The target is kinetoplastid membrane protein 11C from Leishmania infantum. Our site is a mostly helical surface that mixes hydrophobic and charged side chains, and our binder is an antibody Fv.

Here is the target: MATTYEEFSAKLDRLDEEFNRKMQEQNAKFFADKPDESTLSPEMKEHYEKFERMIREHTEKFNKKMHEHSEHFKQKFAELLEQQKAAQYPSK

And here is the starting design: VH: QITLKESGPTLVKPTQTLTLTCTVSGFDLDDYFMNWIRQPPGKALEWLGVIAGIFEKLYNAAFMSRLTITKDNSKNQVVLTMNNMDPVDTATYYCARLDPRGEVNDFDYWGQGTLVTVSS VL: DIQMTQSPSSLSASVGDRVTITCKASQDIYIFLAWYQQKPGKAPKLLIYDATNLATGVPDRFSGSGYGTDFTFTISSLQPEDIATYFCQQLLLFPFTFGQGTKLEIK

Here is the predicted structure of the unmutated complex.
């Protein structure tokens, strides 16, 4: 049983990275029909930049919430490990 | 005051094209993701698609071959077009707003809905 | 597409009862689940977002819990005005998908 804090924390960090990639892949679908940049008027370039920013902000919101939840799990795991040590070696 | 209102009740014959207009007030369409969702009588809601910008739109694959969503900021309108209507498309159609920056990552405002009936 | 399965499909309870509705996602949606209330002839109303957070103005008798694929919605003490259909929705992956709903009635 891999029970170290470092191993658990690394697993959660990998899950965060996988989540971020999944979100980026999904959001790229918004731009599947984007015209070649060389054909865009200045007004259309400005529209694209605005909506790219909006979609990025939306994605960052999900990534932040996922990261905060992962950090909460790390804290809960550290607390459980301390409870295990106290139960196994009740000298304090 | 934020409002969304779908065009009134629509009767459509099979094979005809449905056009629905969502008219909004109280916010700038370019700052939000605008969605169309429908609910067949007695059944679950179905998400149809979203439009963020002129080209930034996504459709549910089940409908994408006959679905178009457009918007016109100068008229405060989002338009749904669905070709080749069938009786199974009978439903209440809603437009709904999503704030991409908001704490609540869900549809924060809905229109009242409009019933579309498809029958001979 | 992520399938959202609710149970029960209908439920009859008395004022003051604790009501529990469950929702299962066909794949991991982490915390990204919402609960809605819908009364006849009305648009859905958001009650809970991110699995556990009450939307603004929603009474605290409503609550949600769960993570991953299994989620629970609870009304701690049923009120007469809570007669409605309740459904879950995932908003992580397109297409956004909804549970089929639970019709709640008062005995």
């Amino acid at each position: 049983m891999a029970t170290t804090y470092e191993e658990f924390s690394a697993k959660l960090d990998r899950l965060d990275e996988e989540f971020n990639r999944k979100m980026q892949e999904q959001n790229a679908k918004f731009f599947a029909d984007k015209p070649d940049e060389s054909t865009l008027s200045p007004e259309m370039k400005e529209h694209y930049e605005k909506f790219e920013r909006m979609i990025r902000e939306h994605t960052e919101k999900f990534n932040k919430k996922m990261h905060e939840h992962s950090e909460h799990f790390k804290q809960k795991f550290a607390e459980l490990l301390e409870q295990q040590k106290a139960a196994q070696y009740p000298s304090k | 005051q934020i409002t969304l209102k779908e065009s009134g009740p629509t009767l459509v014959k099979p094979t005809q094209t449905l056009t629905l207009t969502c008219t909004v007030s109280g916010f700038d369409l370019d700052d939000y993701f605008m969605n169309w969702i429908r609910q067949p009588p007695g059944k679950a809601l179905e998400w149809l698609g979203v439009i963020a910008g002129i080209f930034e739109k996504l459709y549910n694959a089940a409908f994408m071959s006959r679905l178009t969503i457009t918007k016109d900021n100068s008229k405060n309108q989002v338009v749904l077009t669905m070709n080749n209507m069938d009786p199974v498309d009978t439903a209440t159609y809603y437009c709904a707003r999503l704030d991409p920056r908001g704490e609540v990552n869900d549809f924060d405002y809905w229109g009242q809905g409009t019933l579309v009936t498809v029958s001979s | 597409d992520i399938q959202m399965t609710q149970s029960p499909s209908s439920l009859s309870a008395s004022v003051g009862d604790r009501v529990t509705i469950t929702c299962k996602a066909s794949q991991d949606i982490y915390i990204f689940l919402a609960w809605y209330q819908q009364k006849p002839g009305k648009a859905p109303k958001l009650l809970i977002y991110d699995a556990t957070n009450l939307a603004t103005g929603v009474p605290d008798r409503f609550s949600g819990s769960g993570y991953g694929t299994d989620f629970t919605f609870t009304i701690s003490s049923l009120q007469p005005e809570d007669i409605a259909t309740y459904f879950c929705q995932q908003l992580l992956l397109f297409p956004f998908t909804f549970g089929q709903g639970t019709k709640l009635e008062i005995k």

None of these antibodies has been made or assayed; structures and outcomes alike are computed. Binder residues carry H: for heavy or L: for light, target residues have no prefix, and numbering runs sequentially along each chain.

## Variant 1

We begin with H:E56Y, and predicted affinity is about unchanged. In CDR-H2, glutamate rests against F51, while tyrosine also reaches F30, F31, Y48 and I55. Touching more of this hydrophobic patch is apparently not enough, so the starting design remains the current lead.

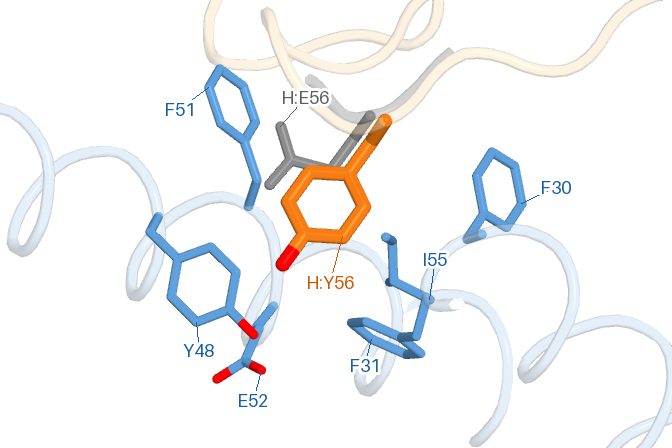
H:E56Y beside F30, Y48 and F51, with the old side chain gray, the new one orange and target residues blue. Dashes in these pictures mark polar contacts in a single prediction; the description keeps to bonds found in a majority of the models.

## Variant 2

H:N105Y, in CDR-H3, scores level with the current lead. Asparagine hydrogen-bonds to K61; tyrosine instead lies against H58, keeping the contact with F62. The loop's backbone hydrogen bonds to K61 disappear, perhaps offset by new packing elsewhere.

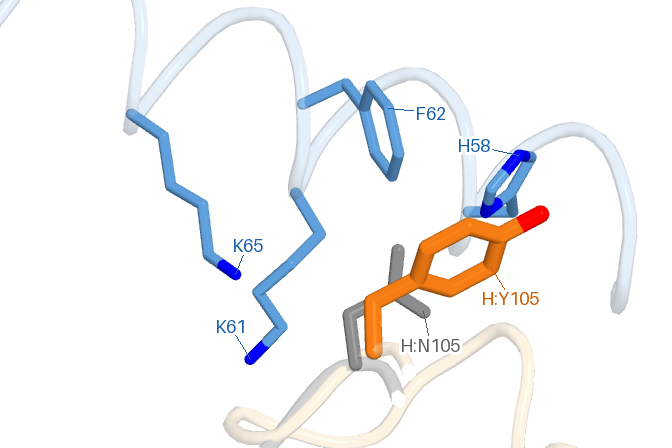
H:N105Y with H58, K61, F62 and K65.

## Variant 3

For H:D99E, the predicted effect is neutral. This CDR-H3 residue bonds to K61 through its backbone before and after, which may be why a longer side chain matters little.

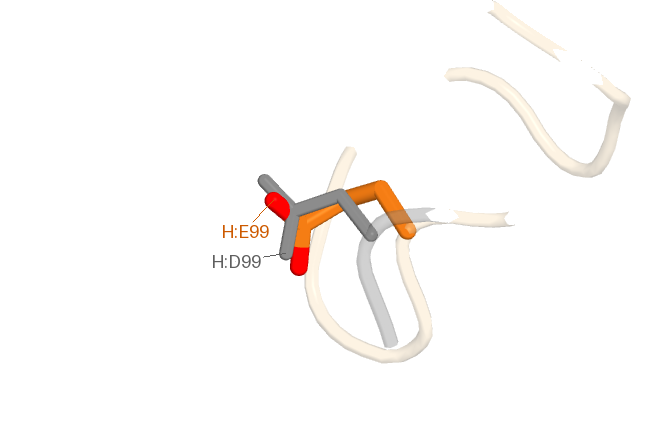
H:D99E, with no target residue near enough to draw.

## Variant 4

With H:G53I, predicted affinity decreases. The CDR-H2 glycine only grazes F51, whereas isoleucine meets H47, K50, F51 and M54. Meanwhile H:P100 loses M54, so the added bulk may disturb how the neighbouring loop sits.

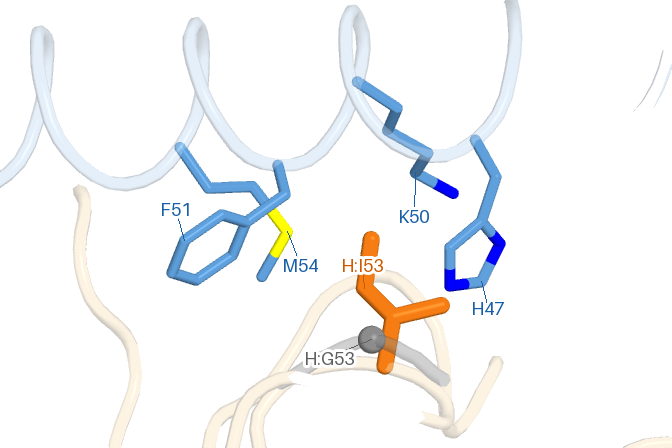
H:G53I among H47, K50, F51 and M54.

## Variant 5

H:N105W probably scores below the current lead. Tryptophan packs and hydrogen-bonds at H58, abandoning K61 and F62, while H:F33 comes away from M54 and I55. Since tyrosine is tolerated, the larger ring may exceed the room available.

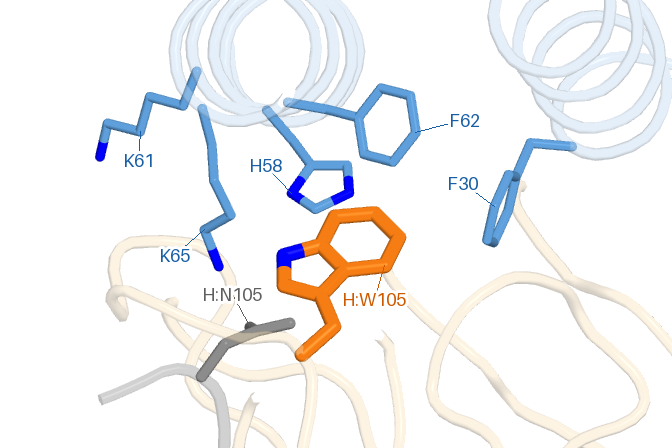
H:N105W near H58, K61 and F62.

## Variant 6

Next is H:E56Y + H:L98I + L:L91G, and the modelled interface deteriorates. Tyrosine again spreads across the F51 patch. H:98 loses its faint contact with H58, L:91 stays marginal to F62, and CDR-H3 sheds backbone bonds to K61. The tyrosine alone is neutral, which suggests the cost lies in the other mutations or the combination.

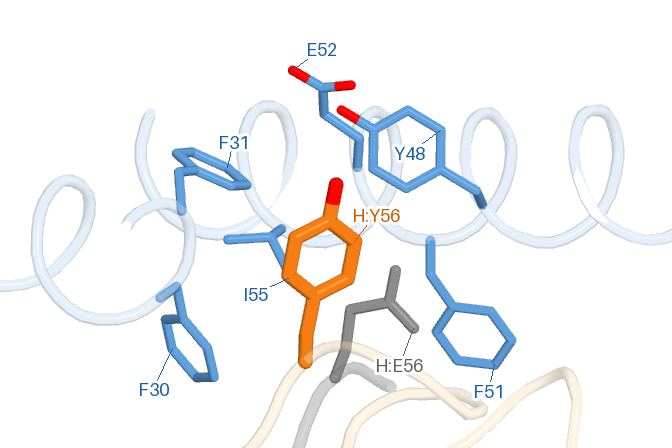
H:E56Y facing F30, F31, Y48, F51, E52 and I55.

## Variant 7

H:E56L is predicted to bind more tightly. Leucine keeps F51 and adds F30, while H:I54 picks up M44 and H:F55 gains H47 and F51. Removing a charge from hydrophobic surroundings plausibly helps, but tyrosine does that too without benefit, so leucine's smaller, branched shape seems to matter. This becomes the current lead.

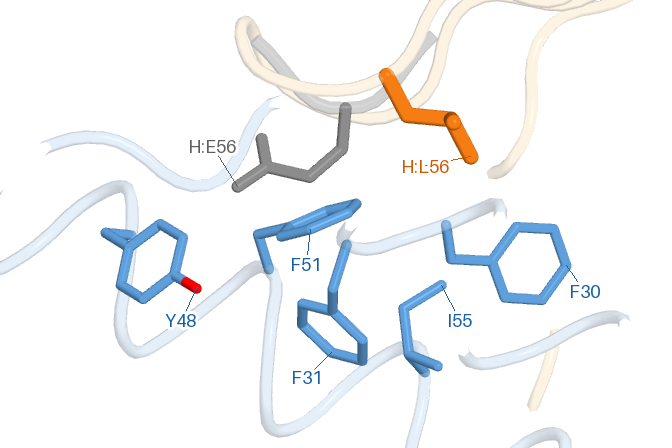
H:E56L amid F30, F31, Y48, F51 and I55.

## Variant 8

With L:Y30F + L:I31F + L:L91I, predicted affinity increases slightly. In CDR-L1, L:F30 gives up tyrosine's hydrogen bond to the F19 backbone, keeps packing against L15, F19 and M66, and adds E18 and K22. L:F31 extends its position's reach from H69 to K65 and M66, while L:91 still just brushes F62. Broader aromatic packing could explain the gain, though we cannot separate the mutations. All three carry forward.

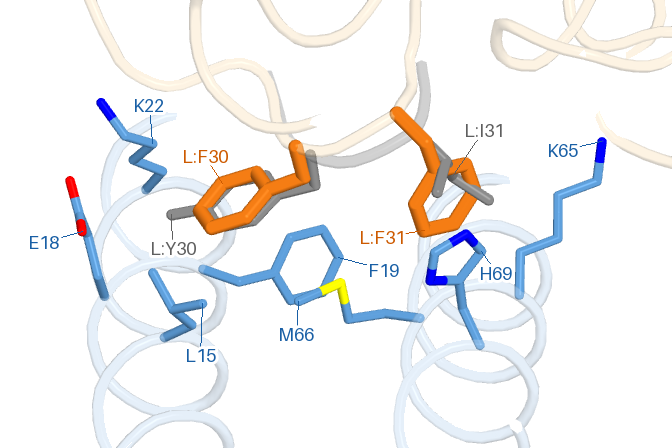
L:Y30F + L:I31F with L15, F19, K65, M66 and H69.

## Variant 9

The predicted effect of H:F55Y + H:L56Y + H:E103H is negative. H:55 keeps Y48 and F51 but exchanges P35, M44 and H47 for K34. H:56 still meets F30 and F51, and H:103 retains its backbone bond to K65. Hydroxyls may suit the hydrophobic patch poorly, and removing an acid near lysine may also cost something.

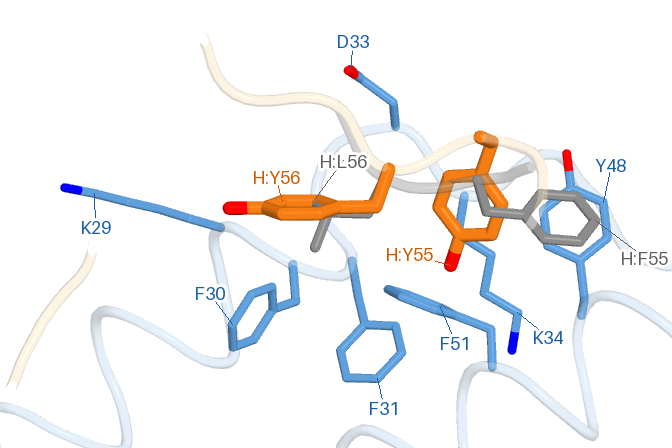
H:F55Y + H:L56Y near F30, K34, Y48 and F51.

## Variant 10

H:F55E + H:R101G + L:F30Y is predicted to bind more weakly. Glutamate at H:55 keeps only Y48 from phenylalanine's broad footprint. Glycine at H:101 forfeits a salt bridge to E57, and the restored tyrosine covers just F19 and M66. Any of these losses could contribute.

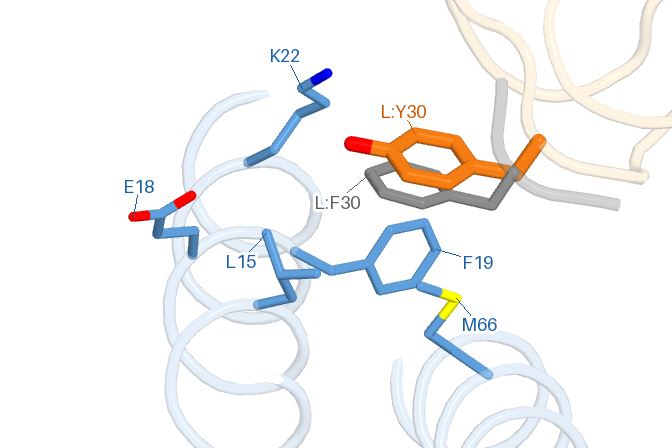
L:F30Y beside L15, E18, F19, K22 and M66.

## Variant 11

Now take H:L58N + H:N105D + L:A55H: the modelled interface improves. H:58 trades packing against F30 for contact with K29, including a hydrogen bond to its backbone. At H:105, a hydrogen bond to K61 gives way to salt bridges with K61 and K65, and F62 stays in contact. L:55 has no lasting contact either way. An acid between lysines is an appealing explanation, but no variant isolates it. The trio joins the current lead.

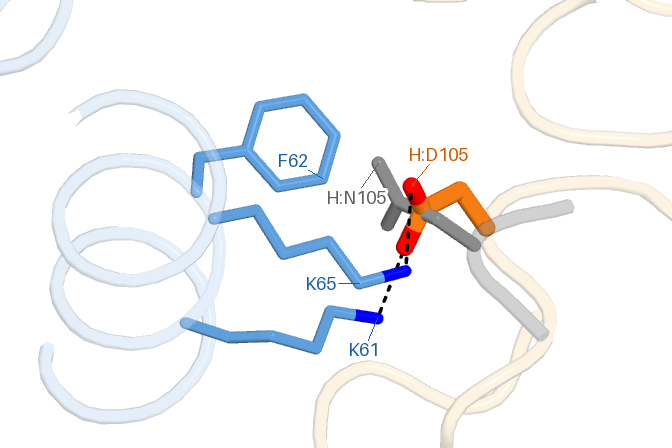
H:N105D with K61, F62 and K65.

## Variant 12

L:L93T leaves predicted affinity about where it is. In CDR-L3, leucine's packing against K22 and Q26 becomes hydrogen bonding to Q26 and K29. This polar edge seems to accept either, and leucine stays.

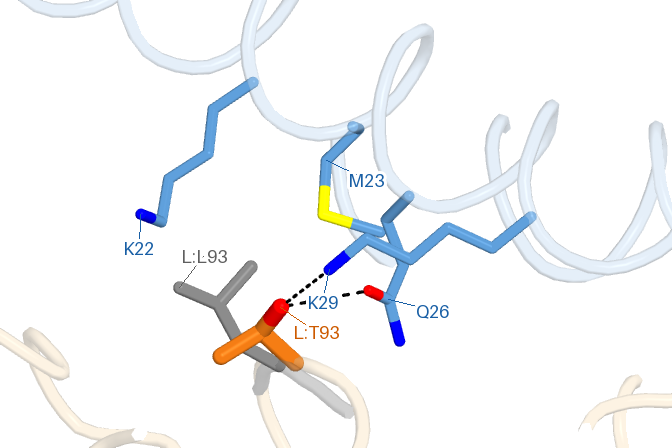
L:L93T alongside K22, M23, Q26 and K29.

## Variant 13

H:Y32N scores below the current lead. Both side chains merely skim M54, so direct contacts do not explain it. Its CDR-H1 neighbours H:D30 and H:F33 lose F51 and F30 respectively, hinting that tyrosine supports the loop's shape.

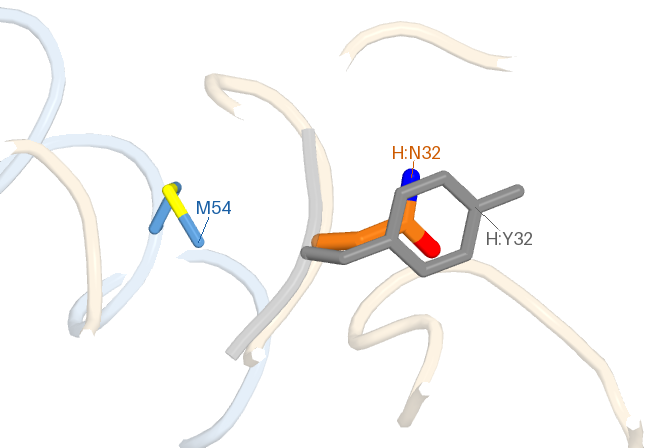
H:Y32N next to M54.

## Variant 14

With H:N58D + H:D105E + L:F32Y, predicted affinity decreases sharply. H:58 swaps its bond to the K29 backbone for a salt bridge with that lysine. H:E105 keeps K61 and F62 and reaches H58, but loses K65. L:Y32 retains its packing and adds a hydrogen bond to the F62 backbone. The longer acid may fit the lysines poorly, or the new polar groups may be costly to bury; the blame cannot be divided.

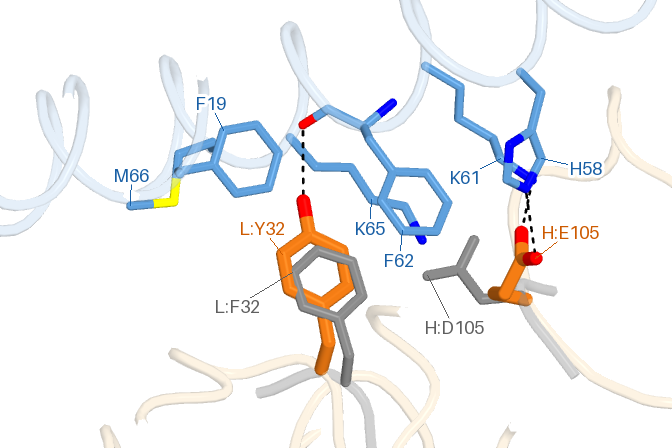
H:D105E + L:F32Y with F19, H58, K61, F62 and K65.

## Variant 15

H:G53L + H:L56Y + L:L93H scores far below the current lead. Leucine at H:53 presses against K50, F51 and M54, much as isoleucine does. Leucine at H:56 now spans F31, Y48, F51, E52 and I55, whereas tyrosine meets only F30 and F51. Histidine at L:93 loses K22 and scarcely reaches Q26. Crowding in CDR-H2 is a plausible contributor.

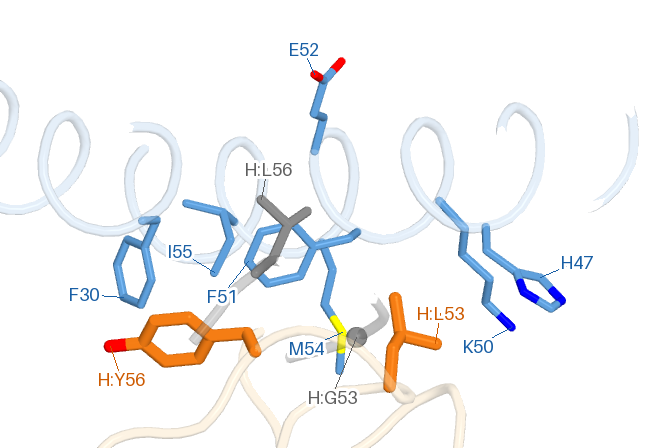
H:G53L + H:L56Y among F30, K50, F51, M54 and I55.

## Variant 16

H:K57M makes little predicted difference. Methionine loses the salt bridge to D33 but preserves the backbone-to-backbone hydrogen bond with F30, suggesting that this charge pair contributes little. Lysine stays.

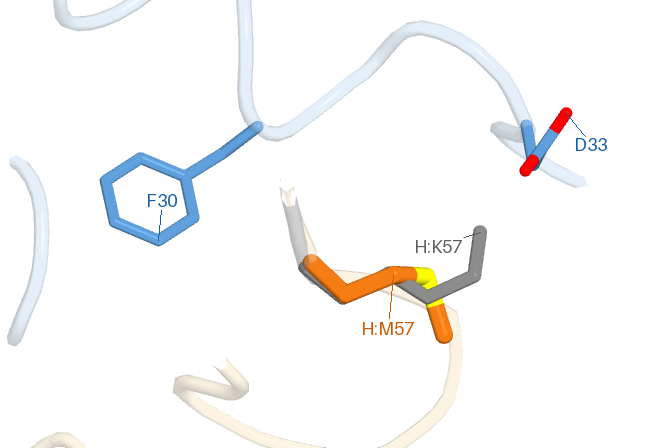
H:K57M with F30 and D33.

## What the predictions favor

The best design is variant 11, which carries H:E56L + H:L58N + H:N105D + L:Y30F + L:I31F + L:A55H + L:L91I. It scores far above the start, and its interface is modelled with confidence.

Its sequence is: VH: QITLKESGPTLVKPTQTLTLTCTVSGFDLDDYFMNWIRQPPGKALEWLGVIAGIFLKNYNAAFMSRLTITKDNSKNQVVLTMNNMDPVDTATYYCARLDPRGEVDDFDYWGQGTLVTVSS VL: DIQMTQSPSSLSASVGDRVTITCKASQDIFFFLAWYQQKPGKAPKLLIYDATNLHTGVPDRFSGSGYGTDFTFTISSLQPEDIATYFCQQILLFPFTFGQGTKLEIK

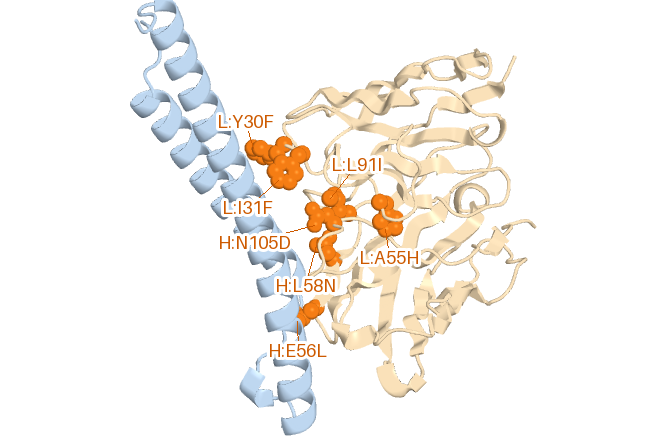
The final complex, with the target pale blue, the binder pale orange and mutated side chains as orange spheres.

Around F30, Y48, F51 and I55, the predictions favor hydrophobic side chains: phenylalanine at H:33 and H:55 and leucine at H:56, the only gain traced to a single mutation. At K61 and K65, they favor CDR-H3 backbone hydrogen bonds and a short acid at H:105. They also favor phenylalanines at L:30 to L:32 across F19, F62 and M66, and asparagine at H:58 beside K29, though these side-chain preferences rest on combined mutations.

They argue against bulk at H:53, replacing H:Y32 with asparagine, and probably tryptophan at H:105. More tentatively, they discourage polar replacements at H:55, exchanging H:L56 for tyrosine, removing H:R101 and lengthening the acid at H:105. Against this target, they favor side chains that match the local shape and charge over those that simply touch more residues.